# Designing a minibinder for a HIT family hydrolase

The target is a diadenosine tetraphosphate (Ap4A) hydrolase-like protein of the HIT family, from Candidatus Magasanikbacteria.

Target sequence: MECFVCDRIQQIKEGFNPYFVKEYETGYAVIADFQYYRGTTIFLCKEDKEELFQLEPSFKKKFLEEMSIVAEGVFKAFHPKKLNYELLGNSEAHMHWWLIPRYEDDEEPKLPVWYGNPKERFNEQEKPSETTLAELTATLKETLDELFY

Starting binder: SDLTAYFTPDEVAFHDAILALTQAAVAENPDASEDALIDQLMAELERTNPEMFHKMSKVDLRHVILALIRAIRAGKPNLRDRLFRYMRGFLPIP

Predicted starting complex, target first:
């Protein structure tokens, strides 16, 4: 029970997490805590598993499919040049996909996200305001809802 | 169970202030709306704990207070542990 992803999922279930966008069969799409790359989204796995091969096969297939659907929504909602997809988990092993929009006007647009200084990406000034967060969540939610109709 | 390990001593003290002020506000205003209580508590925290108040995301702080108000009104046990778990849930996913 000492898991940041599990804590975030519990907040979503209790209805008070403002980063929440949409629930899927295998996961939750949330706006990321830091918006250095605008529209950065996390797809949280409902199963507290550390590796893709530990998931039941049917759940795993759906999880990967739903991650791809959320990624399409992120791309359409925020219009990046490219997405970066990350499933790292060195600090928090409970699986969660990072879906990171990359823009031509990024400081280092050709370099991987992790080549930069993490202190620039992960600081309090990069957390969205209430207004910005509401805009990001609403835009992504509307986009995702349209993908299935 | 030692959720204080995720926070600095100043952060722990700030969380304890949030707990005390929120319990008092709920007790004094049993019929107030959640929004009214949150606005009151945000103002009190800014006045009494300005440095820590200004370091934390206002979105995050408002929603932690919301969760705490709901837990108090529902008679949930272990409010301090609940608050620290709420706070941990707003720490960035590493």
């Amino acid at each position: 029970m000492e898991c940041f992803v599990c804590d975030r999922i519990q907040q979503i279930k209790e209805g008070f997490n403002p980063y929440f966008v949409k629930e899927y069969e295998t996961g939750y799409a949330v706006i990321a805590d830091f918006q250095y790359y605008r529209g950065t989204t996390i797809f949280l796995c409902k199963e507290d598993k550390e590796e893709l091969f530990q998931l039941e096969p049917s759940f795993k297939k759906k999880f990967l499919e739903e991650m791809s659907i959320v990624a399409e929504g992120v791309f359409k909602a925020f219009h990046p040049k490219k997405l970066n997809y990350e499933l790292l988990g060195n600090s928090e092993a409970h699986m969660h996909w990072w879906l990171i929009p990359r823009y031509e006007d990024d400081e280092e647009p050709k370099l991987p996200v992790w080549y930069g200084n993490p202190k620039e990406r992960f600081n309090e000034q990069e957390k969205p305001s209430e207004t910005t967060l509401a805009e990001l969540t609403a835009t992504l939610k509307e986009t995702l809802d349209e993908l299935f109709y | 169970s030692d959720l204080t390990a995720y926070f600095t001593p100043d952060e722990v003290a700030f969380h304890d202030a949030i707990l005390a002020l929120t319990q008092a506000a709920v007790a004094e205003n049993p019929d107030a709306s959640e929004d009214a209580l949150i606005d009151q508590l945000m103002a009190e925290l800014e006045r009494t704990n300005p440095e820590m108040f200004h370091k934390m995301s206002k979105v995050d702080l408002r929603h932690v207070i919301l969760a705490l108000i709901r837990a108090i009104r529902a008679g949930k046990p272990n409010l301090r542990d609940r608050l620290f778990r709420y706070m941990r849930g707003f720490l960035p996913i590493p």

Nothing here is measured in a lab: every structure and every effect on binding is a model's prediction.

1. Should I worry about what V59S does to binding? Yes, binding is predicted to get much worse. In helix 4 of the binder, V59 rests against the target's P18 and E130. With serine there, the model cannot settle on a reliable placement for the binder. A small hydroxyl side chain is probably a poor substitute for valine's branched hydrocarbon next to a proline ring. The starting design remains the running best.

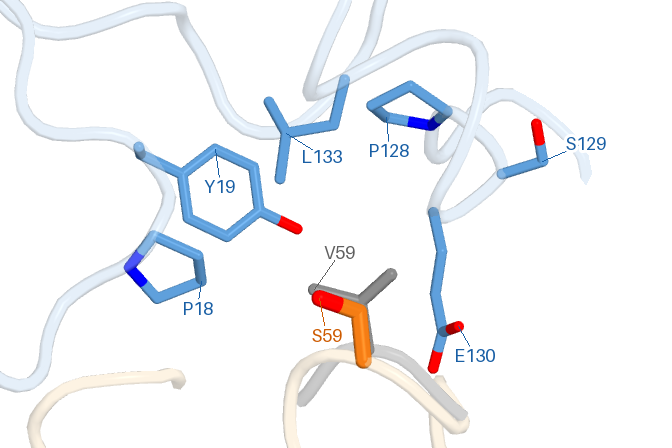
V59S near the target's P18, Y19 and E130, with the old side chain in gray, the new one in orange and target residues in blue. Throughout, dashed lines are the polar contacts of just the one model drawn; the text goes by what most predictions agree on, which may be fewer bonds.

2. Does the Y86H design lose affinity for the target? Yes, the predicted loss is large. Y86, in the binder's helix 5, lies against the target's F16 and makes a backbone hydrogen bond to its Q11. Histidine leaves the binding arrangement uncertain. It offers the same backbone, so the likely problem is that its smaller, more polar ring covers F16 less well. Tyrosine stays.

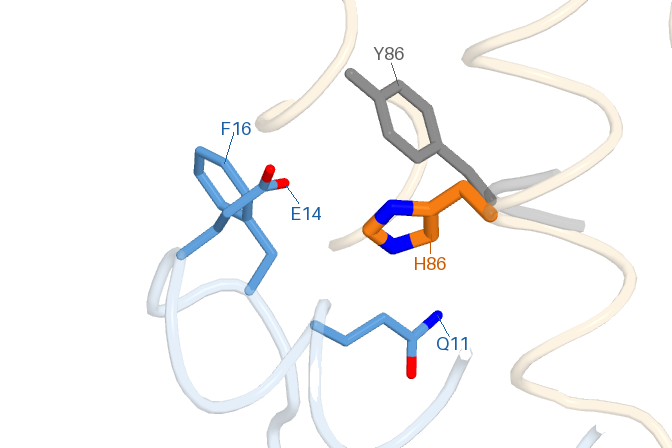
Y86H with the target's Q11, E14 and F16.

3. Is the A67G design worse at binding than the running best? No, it is predicted to be far better. A67 in helix 4 presses on the target's F16, while glycine only grazes it. The gains come nearby: the binder's L66 now meets F16, and its R82 and Y86 form a salt bridge and a hydrogen bond, respectively, with the target's E14. Glycine usually costs a helix some stability, but removing the methyl group may let these neighbors settle closer to the target. This design becomes the running best.

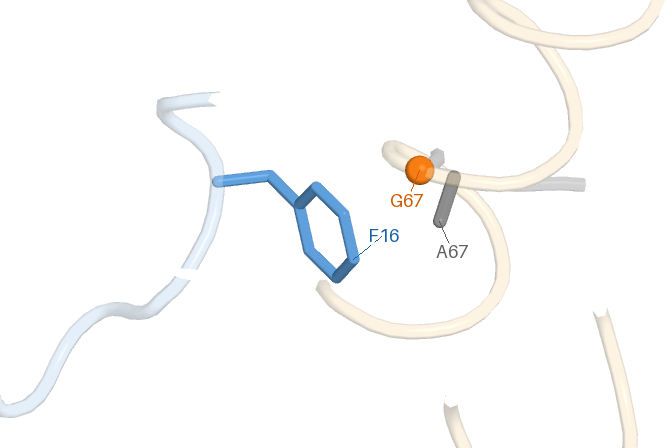
A67G beside the target's F16.

4. True or false: the L91R design and the running best bind about equally? True, their predicted binding is about the same. In the binder's C-terminal loop, L91 touches the target's F4 and hydrogen-bonds to its R8 through the backbone. Arginine does both, presumably using the hydrocarbon part of its side chain against F4. The binder's F90 picks up the target's F16, and its P94 gains a backbone hydrogen bond to the target's W98, without a clear benefit. Leucine is kept.

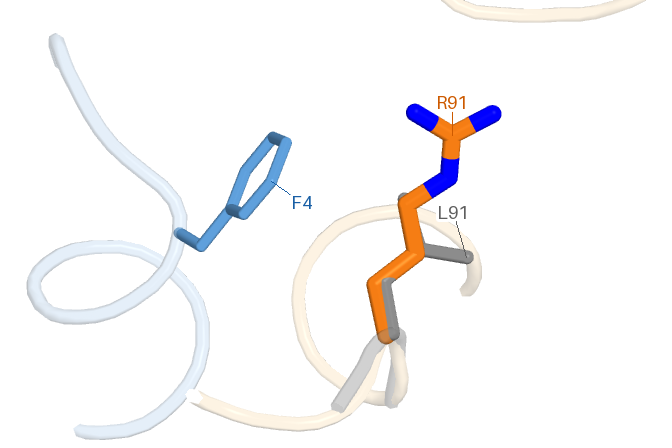
L91R next to the target's F4.

5. Does L66Y make the binder less effective? Yes, the model expects weaker binding. Both leucine and tyrosine at this helix 4 position lean on the target's F16, so the contacts alone don't explain the drop. One possibility is that a broad, rigid ring fits the space less comfortably than leucine does. The mutation is dropped.

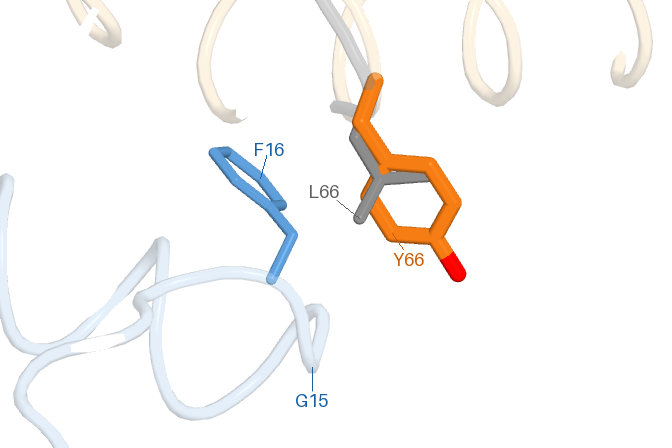
L66Y with the target's G15 and F16.

6. Is L66F a cause for concern? Yes, binding is predicted to worsen. Phenylalanine keeps leucine's contact with the target's F16, and the binder's R70 even adds a hydrogen bond to the backbone of the target's E14. Since both aromatic replacements fall short, the ring's size or shape is a likelier culprit than tyrosine's hydroxyl. L66 stays.

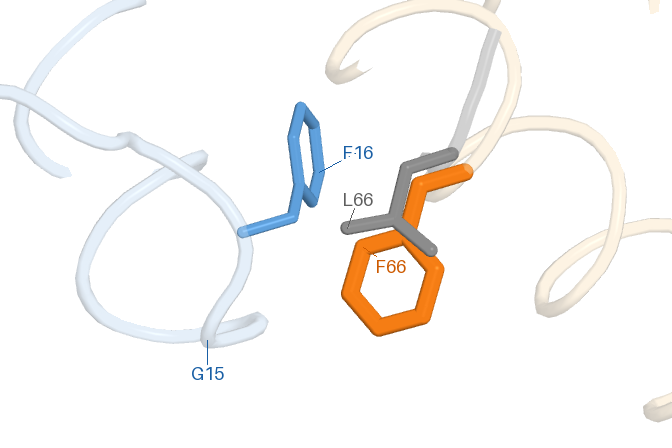
L66F with the target's G15 and F16.

7. Does the F90L design give up affinity? Yes, a great deal of it, according to the model. F90, in helix 5, nestles against the target's Q11, P18 and Y19. Leucine only brushes these and the surrounding residues, and the binder's Y86 stops resting against the target's E14. Being hydrophobic is apparently not enough here: the site seems to need the reach and flat face of the ring. The running best is unchanged.

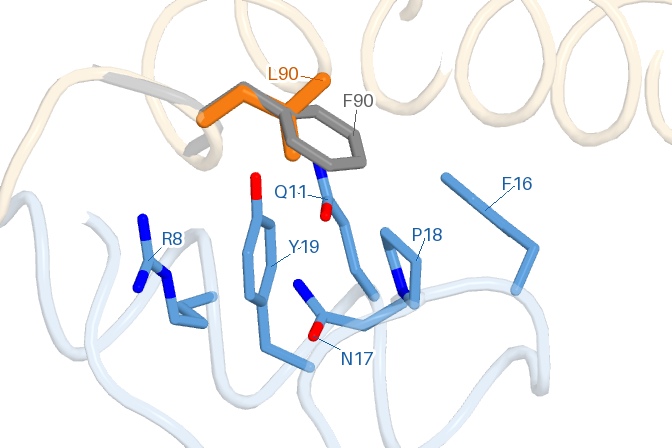
F90L among the target's R8, Q11, F16, P18 and Y19.

8. Does the D60N design bind worse than the running best? No, the two are comparable in the prediction. D60, in helix 4, hydrogen-bonds to the target's Y19 and forms a salt bridge with its K127. Asparagine has nearly the same shape but no charge, and it keeps the hydrogen bond while losing the salt bridge. That suggests the charge pairing adds little. With no clear gain, aspartate is retained.

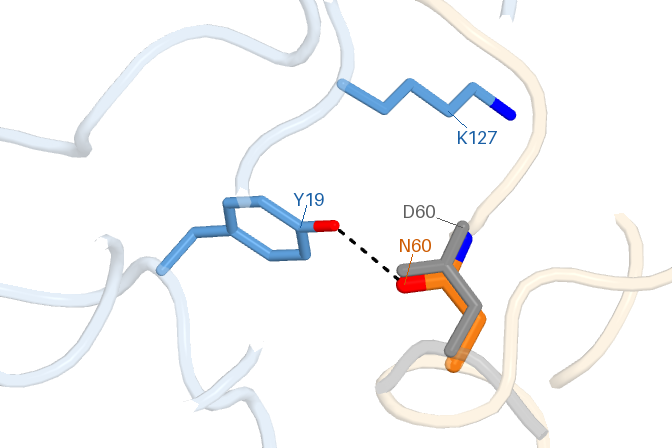
D60N with the target's Y19 and K127.

9. The F90E design binds about as well as the running best: true or false? False, it is predicted to bind far worse. The binder shifts, and glutamate ends up against the target's F4, I42 and W98, away from phenylalanine's place by Q11, P18 and Y19. These are unpromising neighbors for a negative charge. New contacts form through the binder's D60, H63 and R70, but its R82 loses the salt bridge to the target's E14, and its Y86 loses the backbone bond to Q11. Losing the ring seems to unseat the wider interface, and F90 stays.

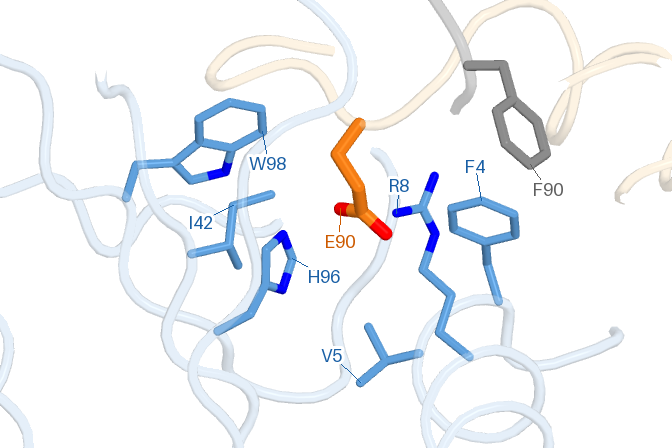
F90E near the target's F4, I42 and W98, with the old binder overlaid on the new pose.

10. Does Y86K leave the binder less able to bind? Yes, much less, by the model's estimate. In the running best, Y86 lies across the target's E14 and F16 and hydrogen-bonds to E14 and Q11. Lysine could in principle pair with E14, yet it only skims R8, Q11 and F16. The binder moves, bringing its H63 onto F16 but breaking the salt bridges from its R82 and R88 to the target's E14 and D7. Together with histidine, this points to a need for tyrosine's large ring and perhaps its hydroxyl. The mutation is set aside.

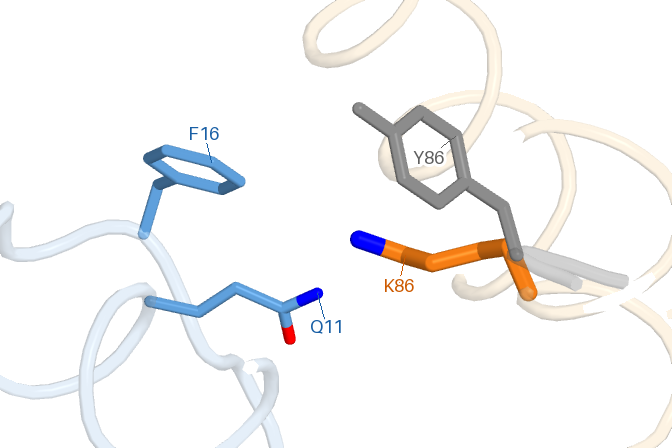
Y86K near the target's Q11 and F16, with the old binder overlaid on the new pose.

11. Should I be worried about P94Q? No, it is predicted to improve binding. P94, the binder's C-terminal residue, touches the target's F4, S91 and E92 and makes a backbone hydrogen bond to its H96. Glutamine gives these up and lies against the target's F122 instead. The contacts don't make the benefit obvious, though a more flexible tail may find an easier fit. This design, carrying A67G and P94Q, becomes the running best.

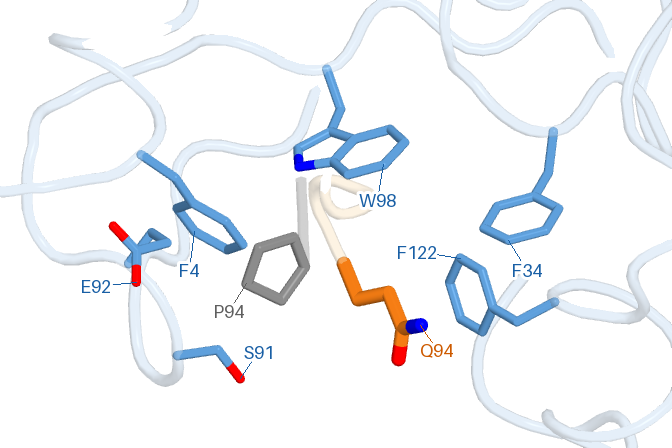
P94Q with the target's F4, S91, E92 and F122.

12. Does R82W cost the binder affinity? Yes, the computed affinity falls sharply. R82 in helix 5 forms a salt bridge with the target's E14. Tryptophan cannot, and it hydrogen-bonds to the target's D7 as the binder changes position. The binder's Y86 also loses its hydrogen bond to E14, and its F90 comes away from the target's Q11. The lost charge, the added bulk or both probably disturb the seating of this helix. Arginine is kept.

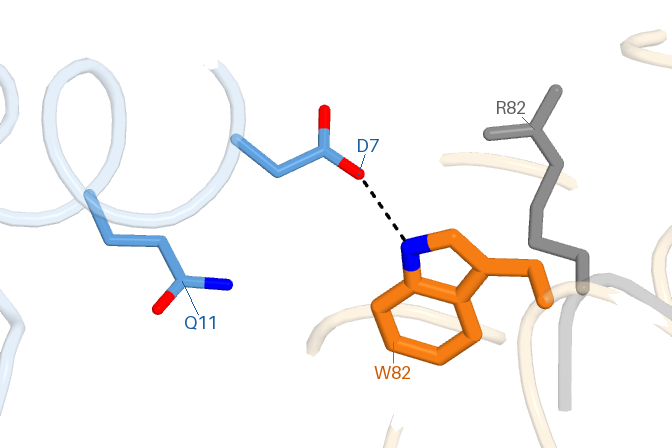
R82W near the target's D7 and Q11, with the old binder overlaid on the new pose.

13. Is the R88Q design a poorer binder than the running best? Yes, it is predicted to be worse. R88, also in helix 5, lies along the target's F4 and forms salt bridges with its E2 and D7. Glutamine still touches F4 and hydrogen-bonds to both acids, while the binder's S1 and Y6 gain contacts with E2. Neutral hydrogen bonds seem not to replace a positive charge at this acidic patch, so R88 stays.

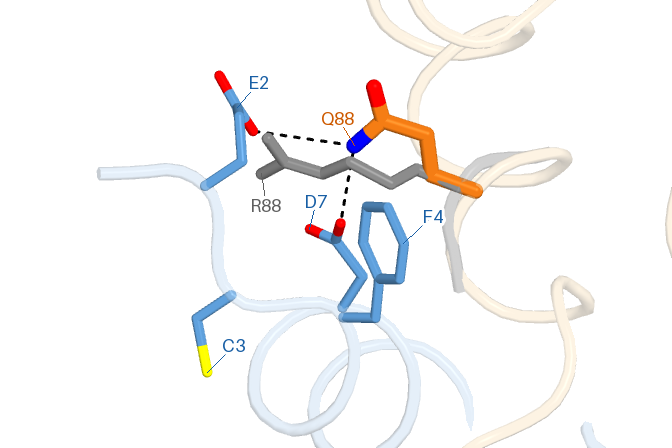
R88Q with the target's E2, F4 and D7.

14. True or false: the L91M design roughly matches the running best? True, the model puts them about level. Methionine preserves leucine's contact with the target's F4 and the backbone hydrogen bond to its R8, although the binder's R88 no longer sits snugly against the target's D7. As with arginine, the loop seems content with another long side chain, perhaps because its hydrogen bond doesn't depend on one. Leucine remains.

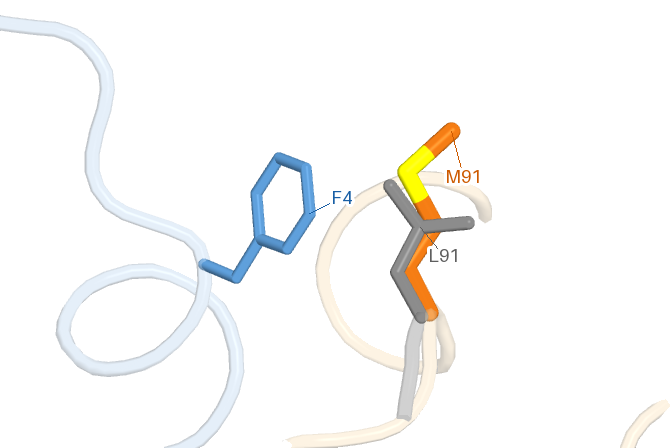
L91M next to the target's F4.

15. Does H63Y make the binder less effective? Yes, far less effective in the prediction. H63 in helix 4 sits against the target's P18. Tyrosine keeps that contact and also reaches the target's F16, but the salt bridge between the binder's R82 and the target's E14 disappears. The larger ring may crowd the area around F16, which would fit the results at binder positions 66 and 67. Histidine is retained.

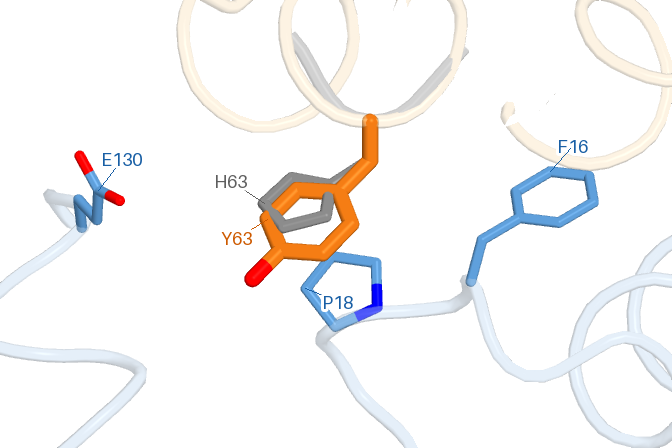
H63Y with the target's F16, P18 and E130.

16. Is there reason to worry about F90K? Yes, binding is expected to weaken. Lysine trades phenylalanine's snug fit against the target's Q11, P18 and Y19 for a hydrogen bond to Q11. The binder's S57 gains contacts with the target's E124 and K127, but its P92 and I93 lose theirs with the target's D33. The new bonds may explain why the penalty is milder than with leucine or glutamate. All of these replacements lack the aromatic ring, and F90 stays.

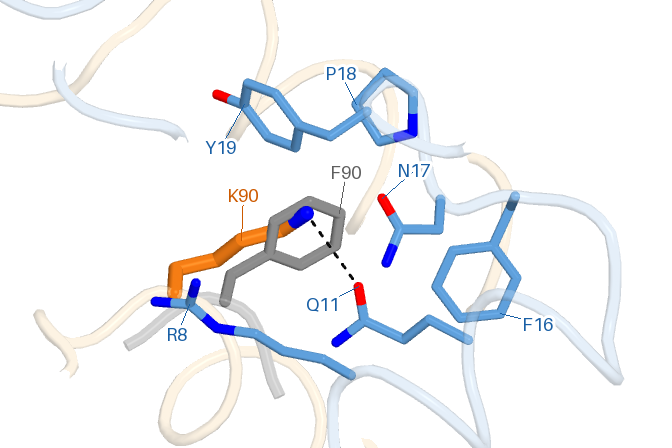
F90K among the target's R8, Q11, F16, P18 and Y19.

17. Does the P92F design lose affinity? Yes, its predicted affinity drops. P92, in the binder's C-terminal loop, rests on the target's D33 and F34. Phenylalanine leaves D33 and reaches the target's aromatic F34, W98 and F122. That looks attractive, but the binder's neighboring I93 loses its backbone hydrogen bond to D33 and its contact with the target's I42. Proline's rigid ring probably holds the loop so that I93 can make both. The mutation is not kept.

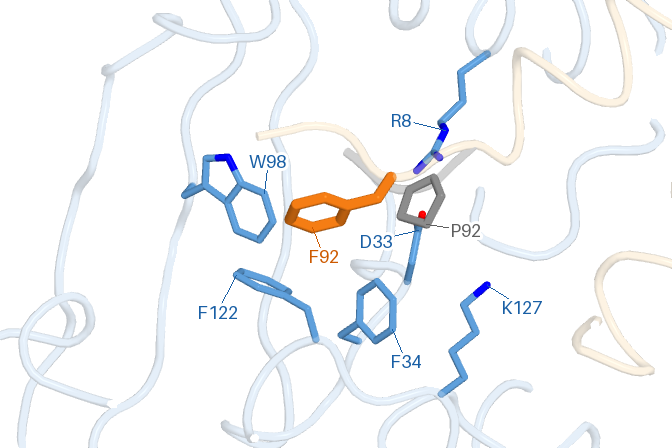
P92F with the target's D33, F34, W98 and F122.

18. Is the D60S design worse at binding than the running best? Yes, the model rates it worse. Aspartate touches and hydrogen-bonds to the target's Y19 and pairs with its K127, whereas the shorter serine makes no lasting contact with the target. Since asparagine is tolerated, reaching Y19 appears to matter more than carrying a charge. D60 stays.

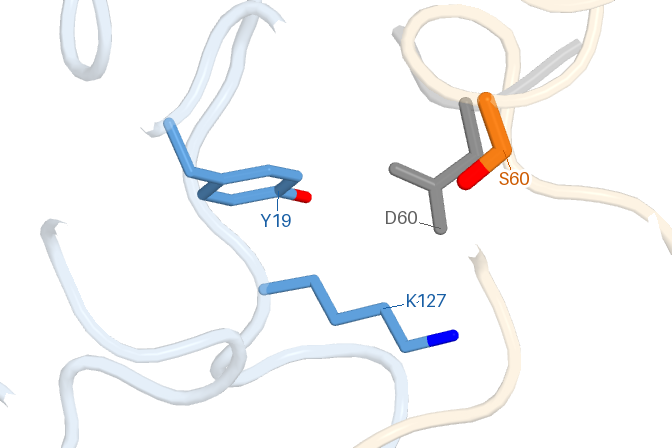
D60S with the target's Y19 and K127.

The best design overall carries A67G and P94Q. It is predicted to bind far better than the starting design, and the model is confident about its interface.

Final binder: SDLTAYFTPDEVAFHDAILALTQAAVAENPDASEDALIDQLMAELERTNPEMFHKMSKVDLRHVILGLIRAIRAGKPNLRDRLFRYMRGFLPIQ

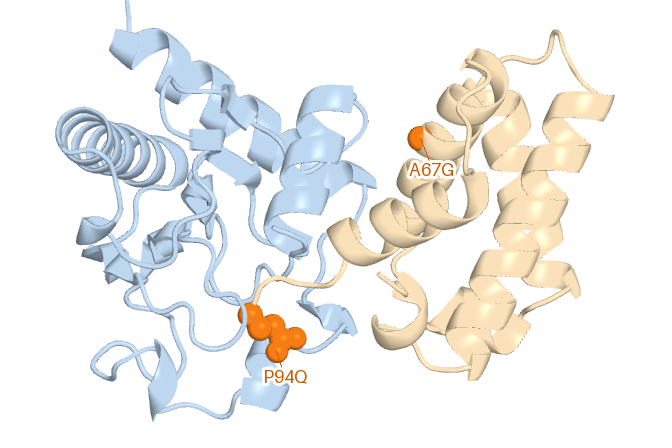
The final complex, with the target in pale blue, the binder in pale orange and the side chains that differ from the start as orange spheres.

So what does this target want from a binder? The predictions favor a close, uncrowded fit around the target's F16, P18 and Y19. On the binder's helix 5, that means the large aromatic rings of Y86 and F90. On helix 4, it means hydrophobic V59, moderately sized H63 and L66, and glycine at position 67. Binder position 60 does best with a polar side chain long enough to hydrogen-bond to the target's Y19, either aspartate or asparagine.

The predictions also favor positive charge facing the target's acidic residues: the binder's R82 against E14, and its R88 against E2 and D7. The binder's R85 pairs with E2 as well, though it is never varied. In the binder's tail, the model prefers proline at 92, which seems to position I93 against the target's D33 and I42, and glutamine over proline at 94. Position 91 is forgiving, accepting leucine, methionine or arginine.

The changes to avoid, on these predictions, are bigger rings at binder positions 63, 66 and 92, serine at 59 or 60, and giving up the large rings at 86 and 90 or the charges at 82 and 88. A new contact is no guarantee of improvement, especially when it displaces the ones that hold the binder in place.